The target is a DUF538 domain-containing protein from the plant group Petrosaviidae. Its binding site combines a patch of strands and loops, rich in leucine, with a C-terminal helix that carries both hydrophobic and basic side chains.

Target sequence: MASQTIESYREGAEIVRGDALCKKKSIELLEELNLPKGLFPLEDIEEFGYNRAVGFVWLVQKKKREHTFKKIKQVVSYAAEVTAFVEKGKLKKVMGVKVRELLLWLTVVEVFIEDATIGKITFKTSTGYPIAFMFLRSTLESKEREMQLRKRKIKEFLN

The starting design is a 63-residue, three-helix minibinder: NNFSPSERERITNYQYLIIRDFFEKGIEDQEEFIAYFSKRHGLSPDTTRFLMRALKEIFDEND

The predicted pose of the binder on its target:
């Protein structure tokens, strides 16, 4: 079942169904927008729609999923329905995406590339604060240790 | 907990701000932090205590 927003943009949109074709179309759109190909790691995708006149995209997968971006040690949650408005290098008014930070699931509202040269991508959350990643490169072991130390310090403070 | 999804999002967002302010300011005394956070974000101290208690439960569950 599509949300009311998806239904309102269906007319005039390119709509495809079936996991393989949906994955192909989502990757093609991400490439067109100069965004990372792996930004939508959805599975069992039932529908992809793109209304080019308005710049509205949606993906419907069978169920909510969590994905770990191994190179940046970031867990991101994708709802059954994921929608966004698109611009070159940016997704706006994102729905259905959350990012895991310090045991909290933060709502993502924008995704954009700040510096394509170093692969810096930013998830702007509804907290008002961005969460930036070096998508093309990271020092994973240092990040893991620092994250665990932060969790421990927070736990000690709250006790 | 009988909070709507939007209420839960606001609670979660404030809990993130608690974590962020804790690391930015380095205030380790809870009562001093509560006073600071409440003033900065326009909350009552009791609301801040609630948010911190709920945050503690999240961290305790992931032990």
């Amino acid at each position: 079942m599509a949300s009311q927003t998806i239904e309102s943009y269906r007319e005039g949109a390119e709509i495809v169904r079936g996991d393989a074709l949906c994955k192909k179309k989502s990757i093609e759109l991400l490439e067109e927008l100069n965004l990372p190909k792996g930004l939508f790691p959805l599975e069992d995708i039932e529908e992809f729609g793109y209304n080019r006149a308005v710049g509205f995209v949606w993906l419907v997968q069978k169920k909510k999923r969590e994905h770990t971006f191994k190179k940046i040690k970031q867990v991101v949650s994708y709802a059954a329905e994921v929608t966004a408005f698109v611009e070159k290098g940016k997704l706006k008014k994102v729905m259905g995406v959350k990012v895991r930070e310090l045991l909290l699931w933060l709502t993502v509202v924008e995704v954009f590339i700040e510096d394509a040269t170093i692969g810096k991508i930013t998830f702007k959350t509804s907290t008002g604060y961005p969460i930036a990643f070096m998508f093309l490169r990271s020092t994973l072991e240092s990040k893991e240790r620092e994250m665990q130390l932060r969790k421990r310090k927070i736990k000690e403070f709250l006790n | 907990n009988n909070f709507s999804p939007s209420e839960r999002e606001r609670i979660t967002n404030y809990q993130y701000l608690i974590i962020r302010d804790f690391f930015e300011k380095g205030i380790e005394d809870q009562e001093e932090f509560i006073a600071y956070f409440s003033k900065r974000h326009g909350l009552s101290p009791d609301t801040t205590r609630f948010l911190m208690r709920a945050l503690k439960e999240i961290f305790d569950e992931n032990d």

All structures and outcomes here are computed, and none has been measured in a lab. At the start, binder helix 1 runs across target L104, L106, T127 and Y129 and reaches the target helix at I154 and F157. Binder helix 2 also meets F157, while helix 3 lies against target L103 and the stretch from K151 to N159. Mutations always refer to the binder, and each variant is built on the working design, the best one so far.

F22D replaces a helix 1 phenylalanine that rests against target K153 and F157. The binder carrying it is predicted to underperform the starting design by a wide margin. No reliable pose emerges, so the new contacts are unknown. A short, charged aspartate is probably a poor neighbor for the F157 ring, where it would have to shed water with little in return.

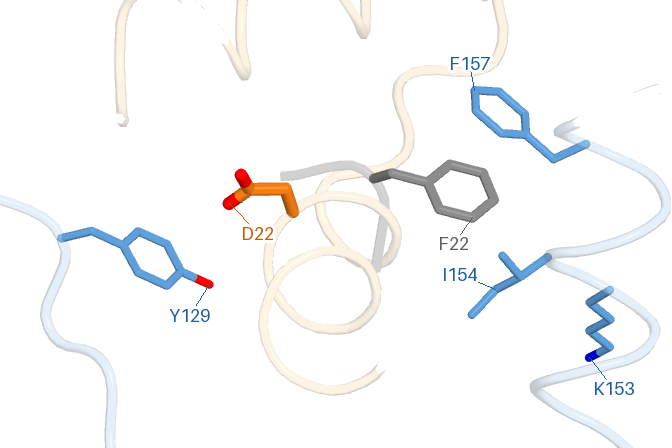
F22D is shown with the old side chain in gray, the new one in orange, and target Y129, K153, I154 and F157 in blue. The close-ups each come from a single predicted structure, whose polar contacts are dashed; some don't hold up in repeat predictions, and the text doesn't count them.

Y16E changes a helix 1 tyrosine that lies on target L106 and T127. The computed effect on binding is unfavorable. The pose is too uncertain to read, but glutamate likely cannot cover this patch as a broad aromatic ring does. Tyrosine stays.

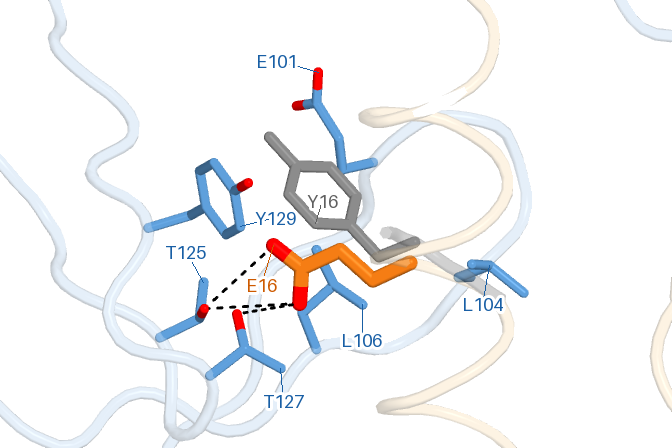
Y16E is shown among target E101, L104, L106, T127 and Y129.

E28D shortens an acidic loop residue that only grazes target F157. This variant is expected to keep the affinity of the working design. Aspartate remains just as peripheral, which may explain the indifference, and a new contact between binder Y16 and target E101 brings no evident benefit. The mutation is not kept.

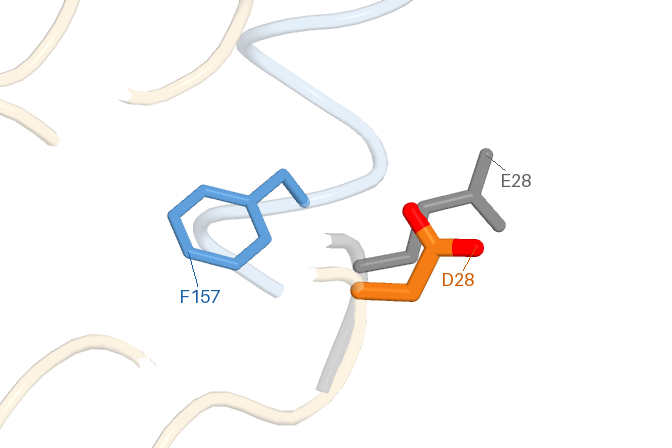
E28D is shown near target F157.

L55Y enlarges a helix 3 leucine that touches target L158. The modelled interface is plausibly less stable, so leucine stays. Yet the tyrosine hydrogen-bonds to the backbone of target L102 and meets L104, I154 and L158, while binder F59 also reaches L158. These contacts do not explain the loss, although the larger ring may crowd the site.

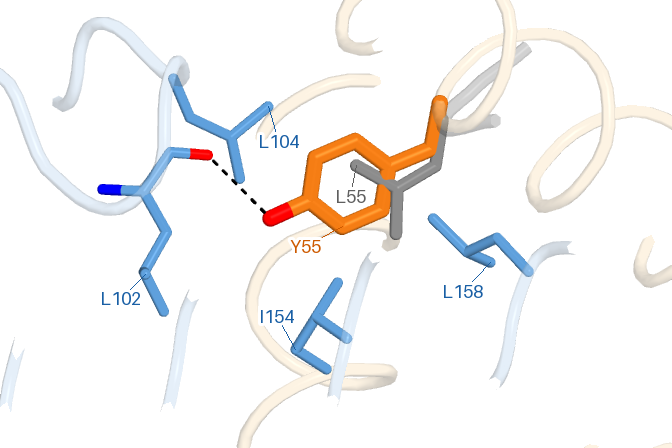
L55Y is shown with target L102, L104, I154 and L158.

F59Y adds a hydroxyl to a helix 3 ring that sits among target L103, K151 and I154. This binder is predicted to outperform the working design. The ring keeps its partners, gains target L158 and forms a hydrogen bond to the backbone of L102. It seems already well placed to deliver a hydroxyl without giving up its packing. F59Y is carried forward.

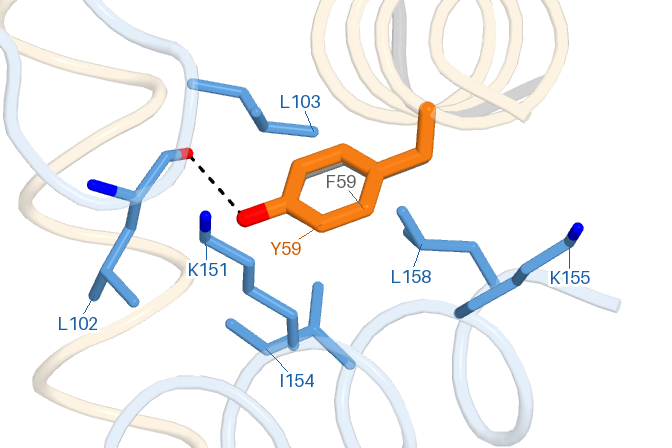
F59Y is shown with target L102, L103, K151, I154 and L158.

D63L replaces the binder's last residue, an aspartate that forms a salt bridge with target K155. The predicted effect on binding is favorable. Leucine lies against target K151 and K155, and its backbone hydrogen-bonds to K155. Lysines have long hydrocarbon stems, and covering them may be worth more than an exposed charge pair. D63L joins F59Y in the working design.

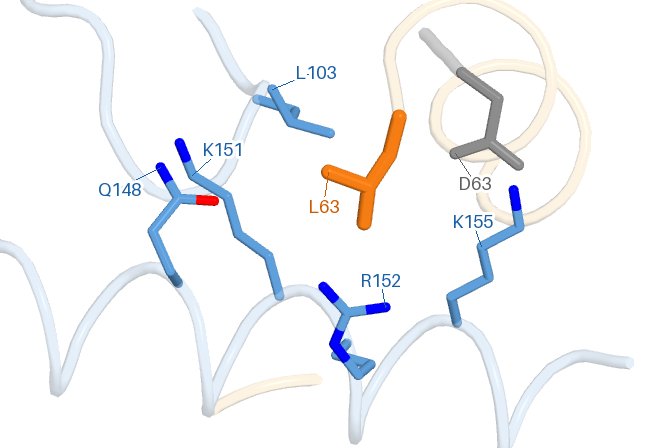
D63L is shown beside target L103, K151, R152 and K155.

D46E lengthens a helix 3 residue that has no lasting contact with the target. The variant is expected to hold its affinity. Glutamate finds no steady partner either, so the same charge away from the interface probably changes little. The working design keeps D46.

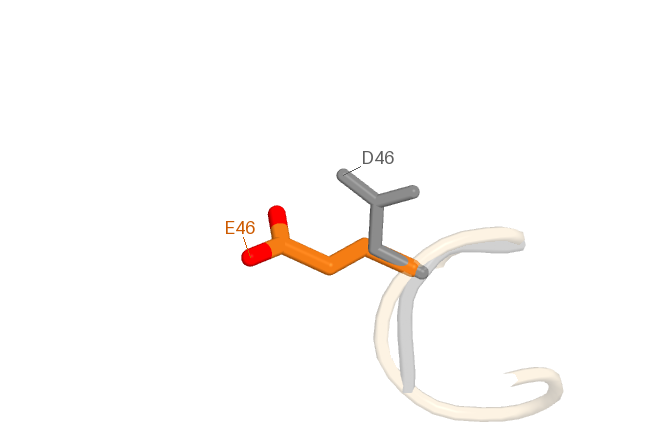
D46E is shown with no target residue close enough to draw.

F23Y adds a hydroxyl to a helix 1 ring lying against target R150, K153 and I154. The predicted interface is plausibly less stable, and the mutation is dropped. Tyrosine keeps those neighbors and adds a hydrogen bond to the R150 backbone, so the contacts offer no clear cause. The bond may not repay the cost of taking the hydroxyl out of water.

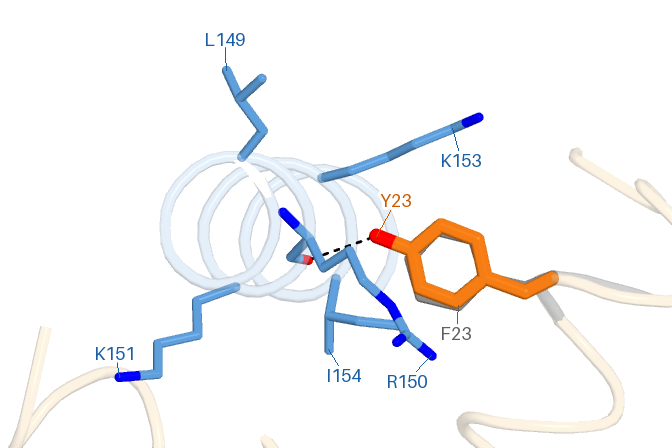
F23Y is shown against target R150, K153 and I154.

R20M+F23L changes two helix 1 residues, an arginine resting on target Y129 and the phenylalanine against R150, K153 and I154. The binder with both is predicted to bind better than the working design. Methionine stays on Y129, while leucine retains only I154. Elsewhere, binder F22 gains target I154, and binder N62 hydrogen-bonds to target R100. An uncharged chain may suit Y129, or a smaller residue at 23 may let the helices settle, but the gain belongs to the pair. Both are carried forward.

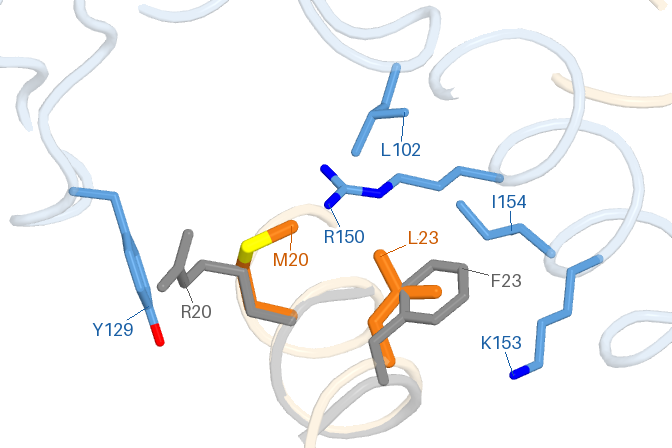
R20M+F23L is shown with target L102, Y129, R150, K153 and I154.

L17F puts a ring in place of a helix 1 leucine that touches target Y129. The computed call on binding is neutral. Phenylalanine keeps Y129 and also reaches target T127, but leucine apparently supplies enough nonpolar surface already, and it stays.

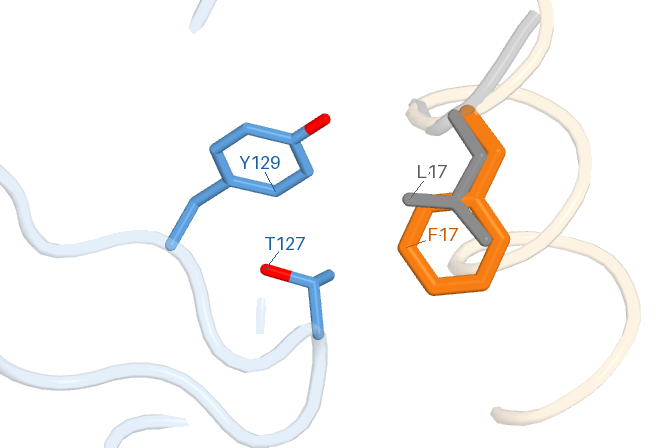
L17F is shown next to target T127 and Y129.

F22I+D46E alters both the ring that now meets target K153, I154 and F157 and the aspartate outside the interface. Predicted affinity stays about level. Isoleucine holds only F157, and E46 has no steady partner. Binder L23 gains target K153 and binder M52 gains L158, while binder T12 and L55 lose target L104 and the N62 bond to R100 disappears. These shifts may offset one another. Neither mutation is kept.

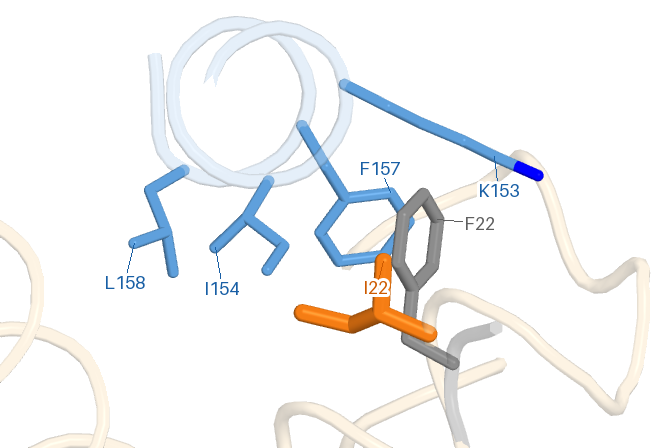
F22I, from F22I+D46E, is shown with target K153, I154, F157 and L158.

N13T replaces a helix 1 asparagine that hydrogen-bonds to target S126 and touches T127. The modelled interface is plausibly as stable as before. Threonine keeps T127 but loses the bond, and binder E9 and T12 lose their packing against target T107 and L104, respectively. The asparagine's bond therefore looks dispensable, though the working design is unchanged.

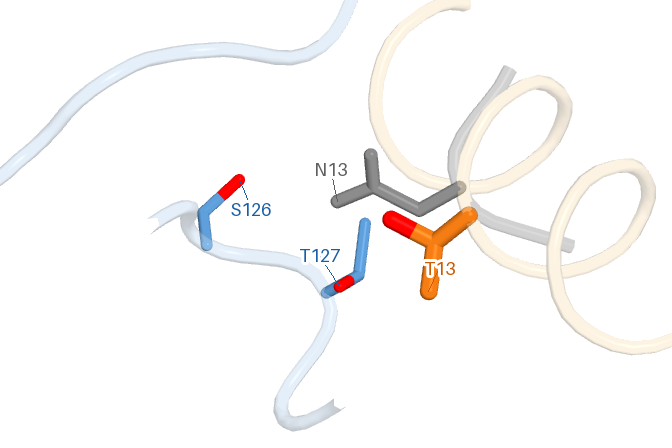
N13T is shown beside target S126 and T127.

M20A trims the methionine that lies on target Y129. This binder is predicted to underperform the working design. Alanine still touches Y129, but a methyl group probably covers much less of the ring than a long chain does. Methionine stays.

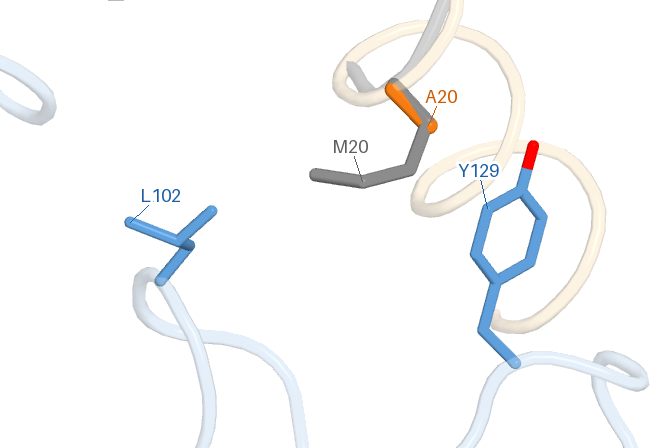
M20A is shown with target L102 and Y129.

F22I, now alone, removes the ring that contacts target K153, I154 and F157. Its predicted effect on binding is neutral, and it is not adopted. Isoleucine again keeps only F157. Binder L23 picks up target K153, binder M52 moves from F157 to L158, and binder Q15 and N62 lose their links to target L104 and R100. Set beside F22D, this suggests that position 22 needs a hydrophobic side chain but not necessarily a ring.

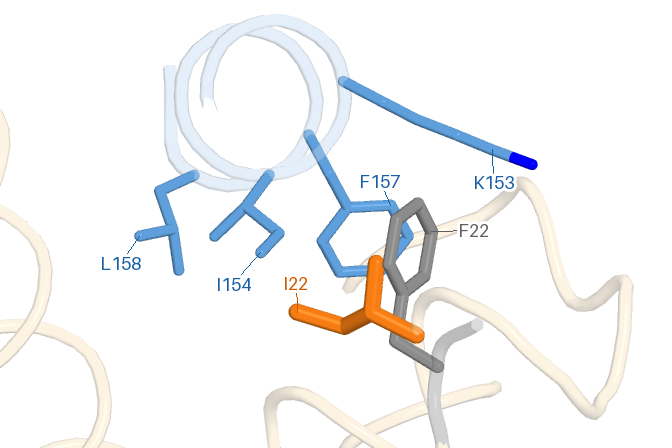
F22I is shown with target K153, I154, F157 and L158.

F22I+L23F removes that same ring and restores one at position 23, where leucine touches only target I154. The variant is expected to keep the working design's affinity. I22 holds target F157, and F23 again spans R150, K153 and I154. Binder M52 gains target L158 as Y59 loses it, and the N62 bond to R100 is lost. Since F22I alone is also neutral, leucine and phenylalanine seem interchangeable at 23, at least beside I22. The pair is set aside.

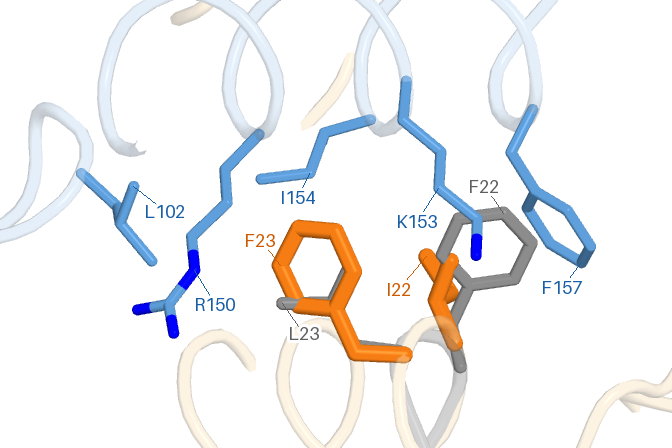
F22I+L23F is shown with target R150, K153, I154 and F157.

T12V swaps a hydroxyl for a methyl on a helix 1 residue that touches target L104. The interface is predicted to be about as stable as before. Valine only brushes target L104, W105 and L106, so its extra nonpolar surface probably goes unused. Threonine is retained.

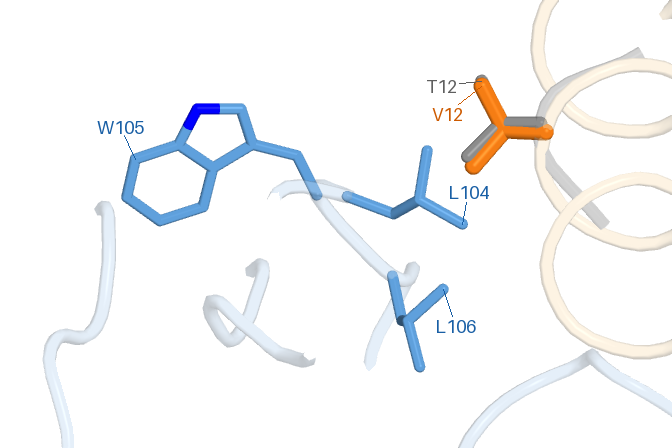
T12V is shown near target L104, W105 and L106.

E28P replaces the loop glutamate at the fringe of target F157. This binder matches the working design in predicted binding. Proline makes the same glancing contact, suggesting that neither charge nor backbone freedom matters much here. It is not carried forward.

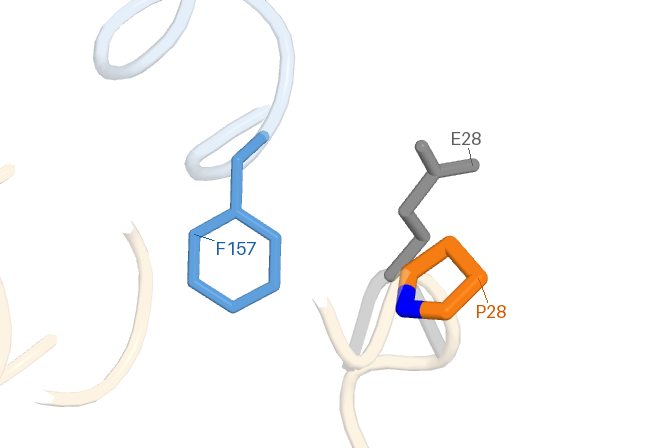
E28P is shown near target F157.

The best design overall carries R20M+F23L+F59Y+D63L. It is predicted to bind far better than the start, and its interface is modelled with confidence.

Final sequence: NNFSPSERERITNYQYLIIMDFLEKGIEDQEEFIAYFSKRHGLSPDTTRFLMRALKEIYDENL

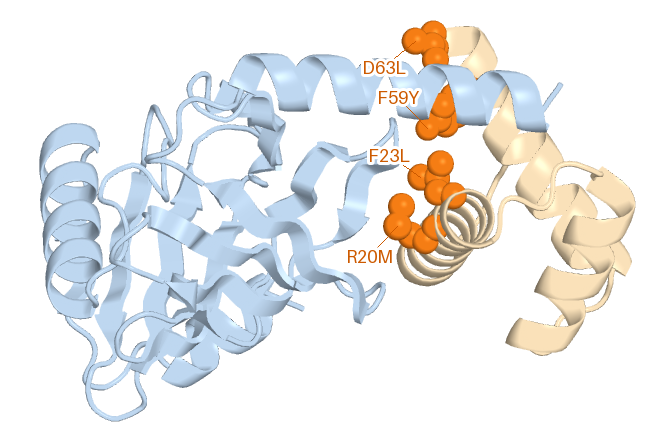
The final complex is shown with the target in pale blue, the binder in pale orange and the side chains that differ from the start as orange spheres.

The predictions favor a binder that lays hydrophobic side chains across both parts of this site. On helix 1, that means tyrosine at 16 over target L106 and T127, and a long chain such as methionine at 20 against target Y129. Position 22 takes phenylalanine or isoleucine against target F157, and position 23 takes leucine or phenylalanine against I154. Toward the binder's C-terminus, they favor leucine at 55, a tyrosine at 59 that reaches the target L102 backbone, and leucine at 63 along target K151 and K155. Binder E9, I19, Q30 and F33 also sit in the modelled interface but are untested, while the substitutions tried at 12, 13, 17, 28 and 46 make little difference.

The predictions disfavor acidic residues at 16 and 22, alanine at 20, and tyrosine at 23 or 55. An added hydrogen bond is a poor guide on its own: tyrosine bonds to the target backbone from positions 23, 55 and 59, and only at 59 does predicted binding improve.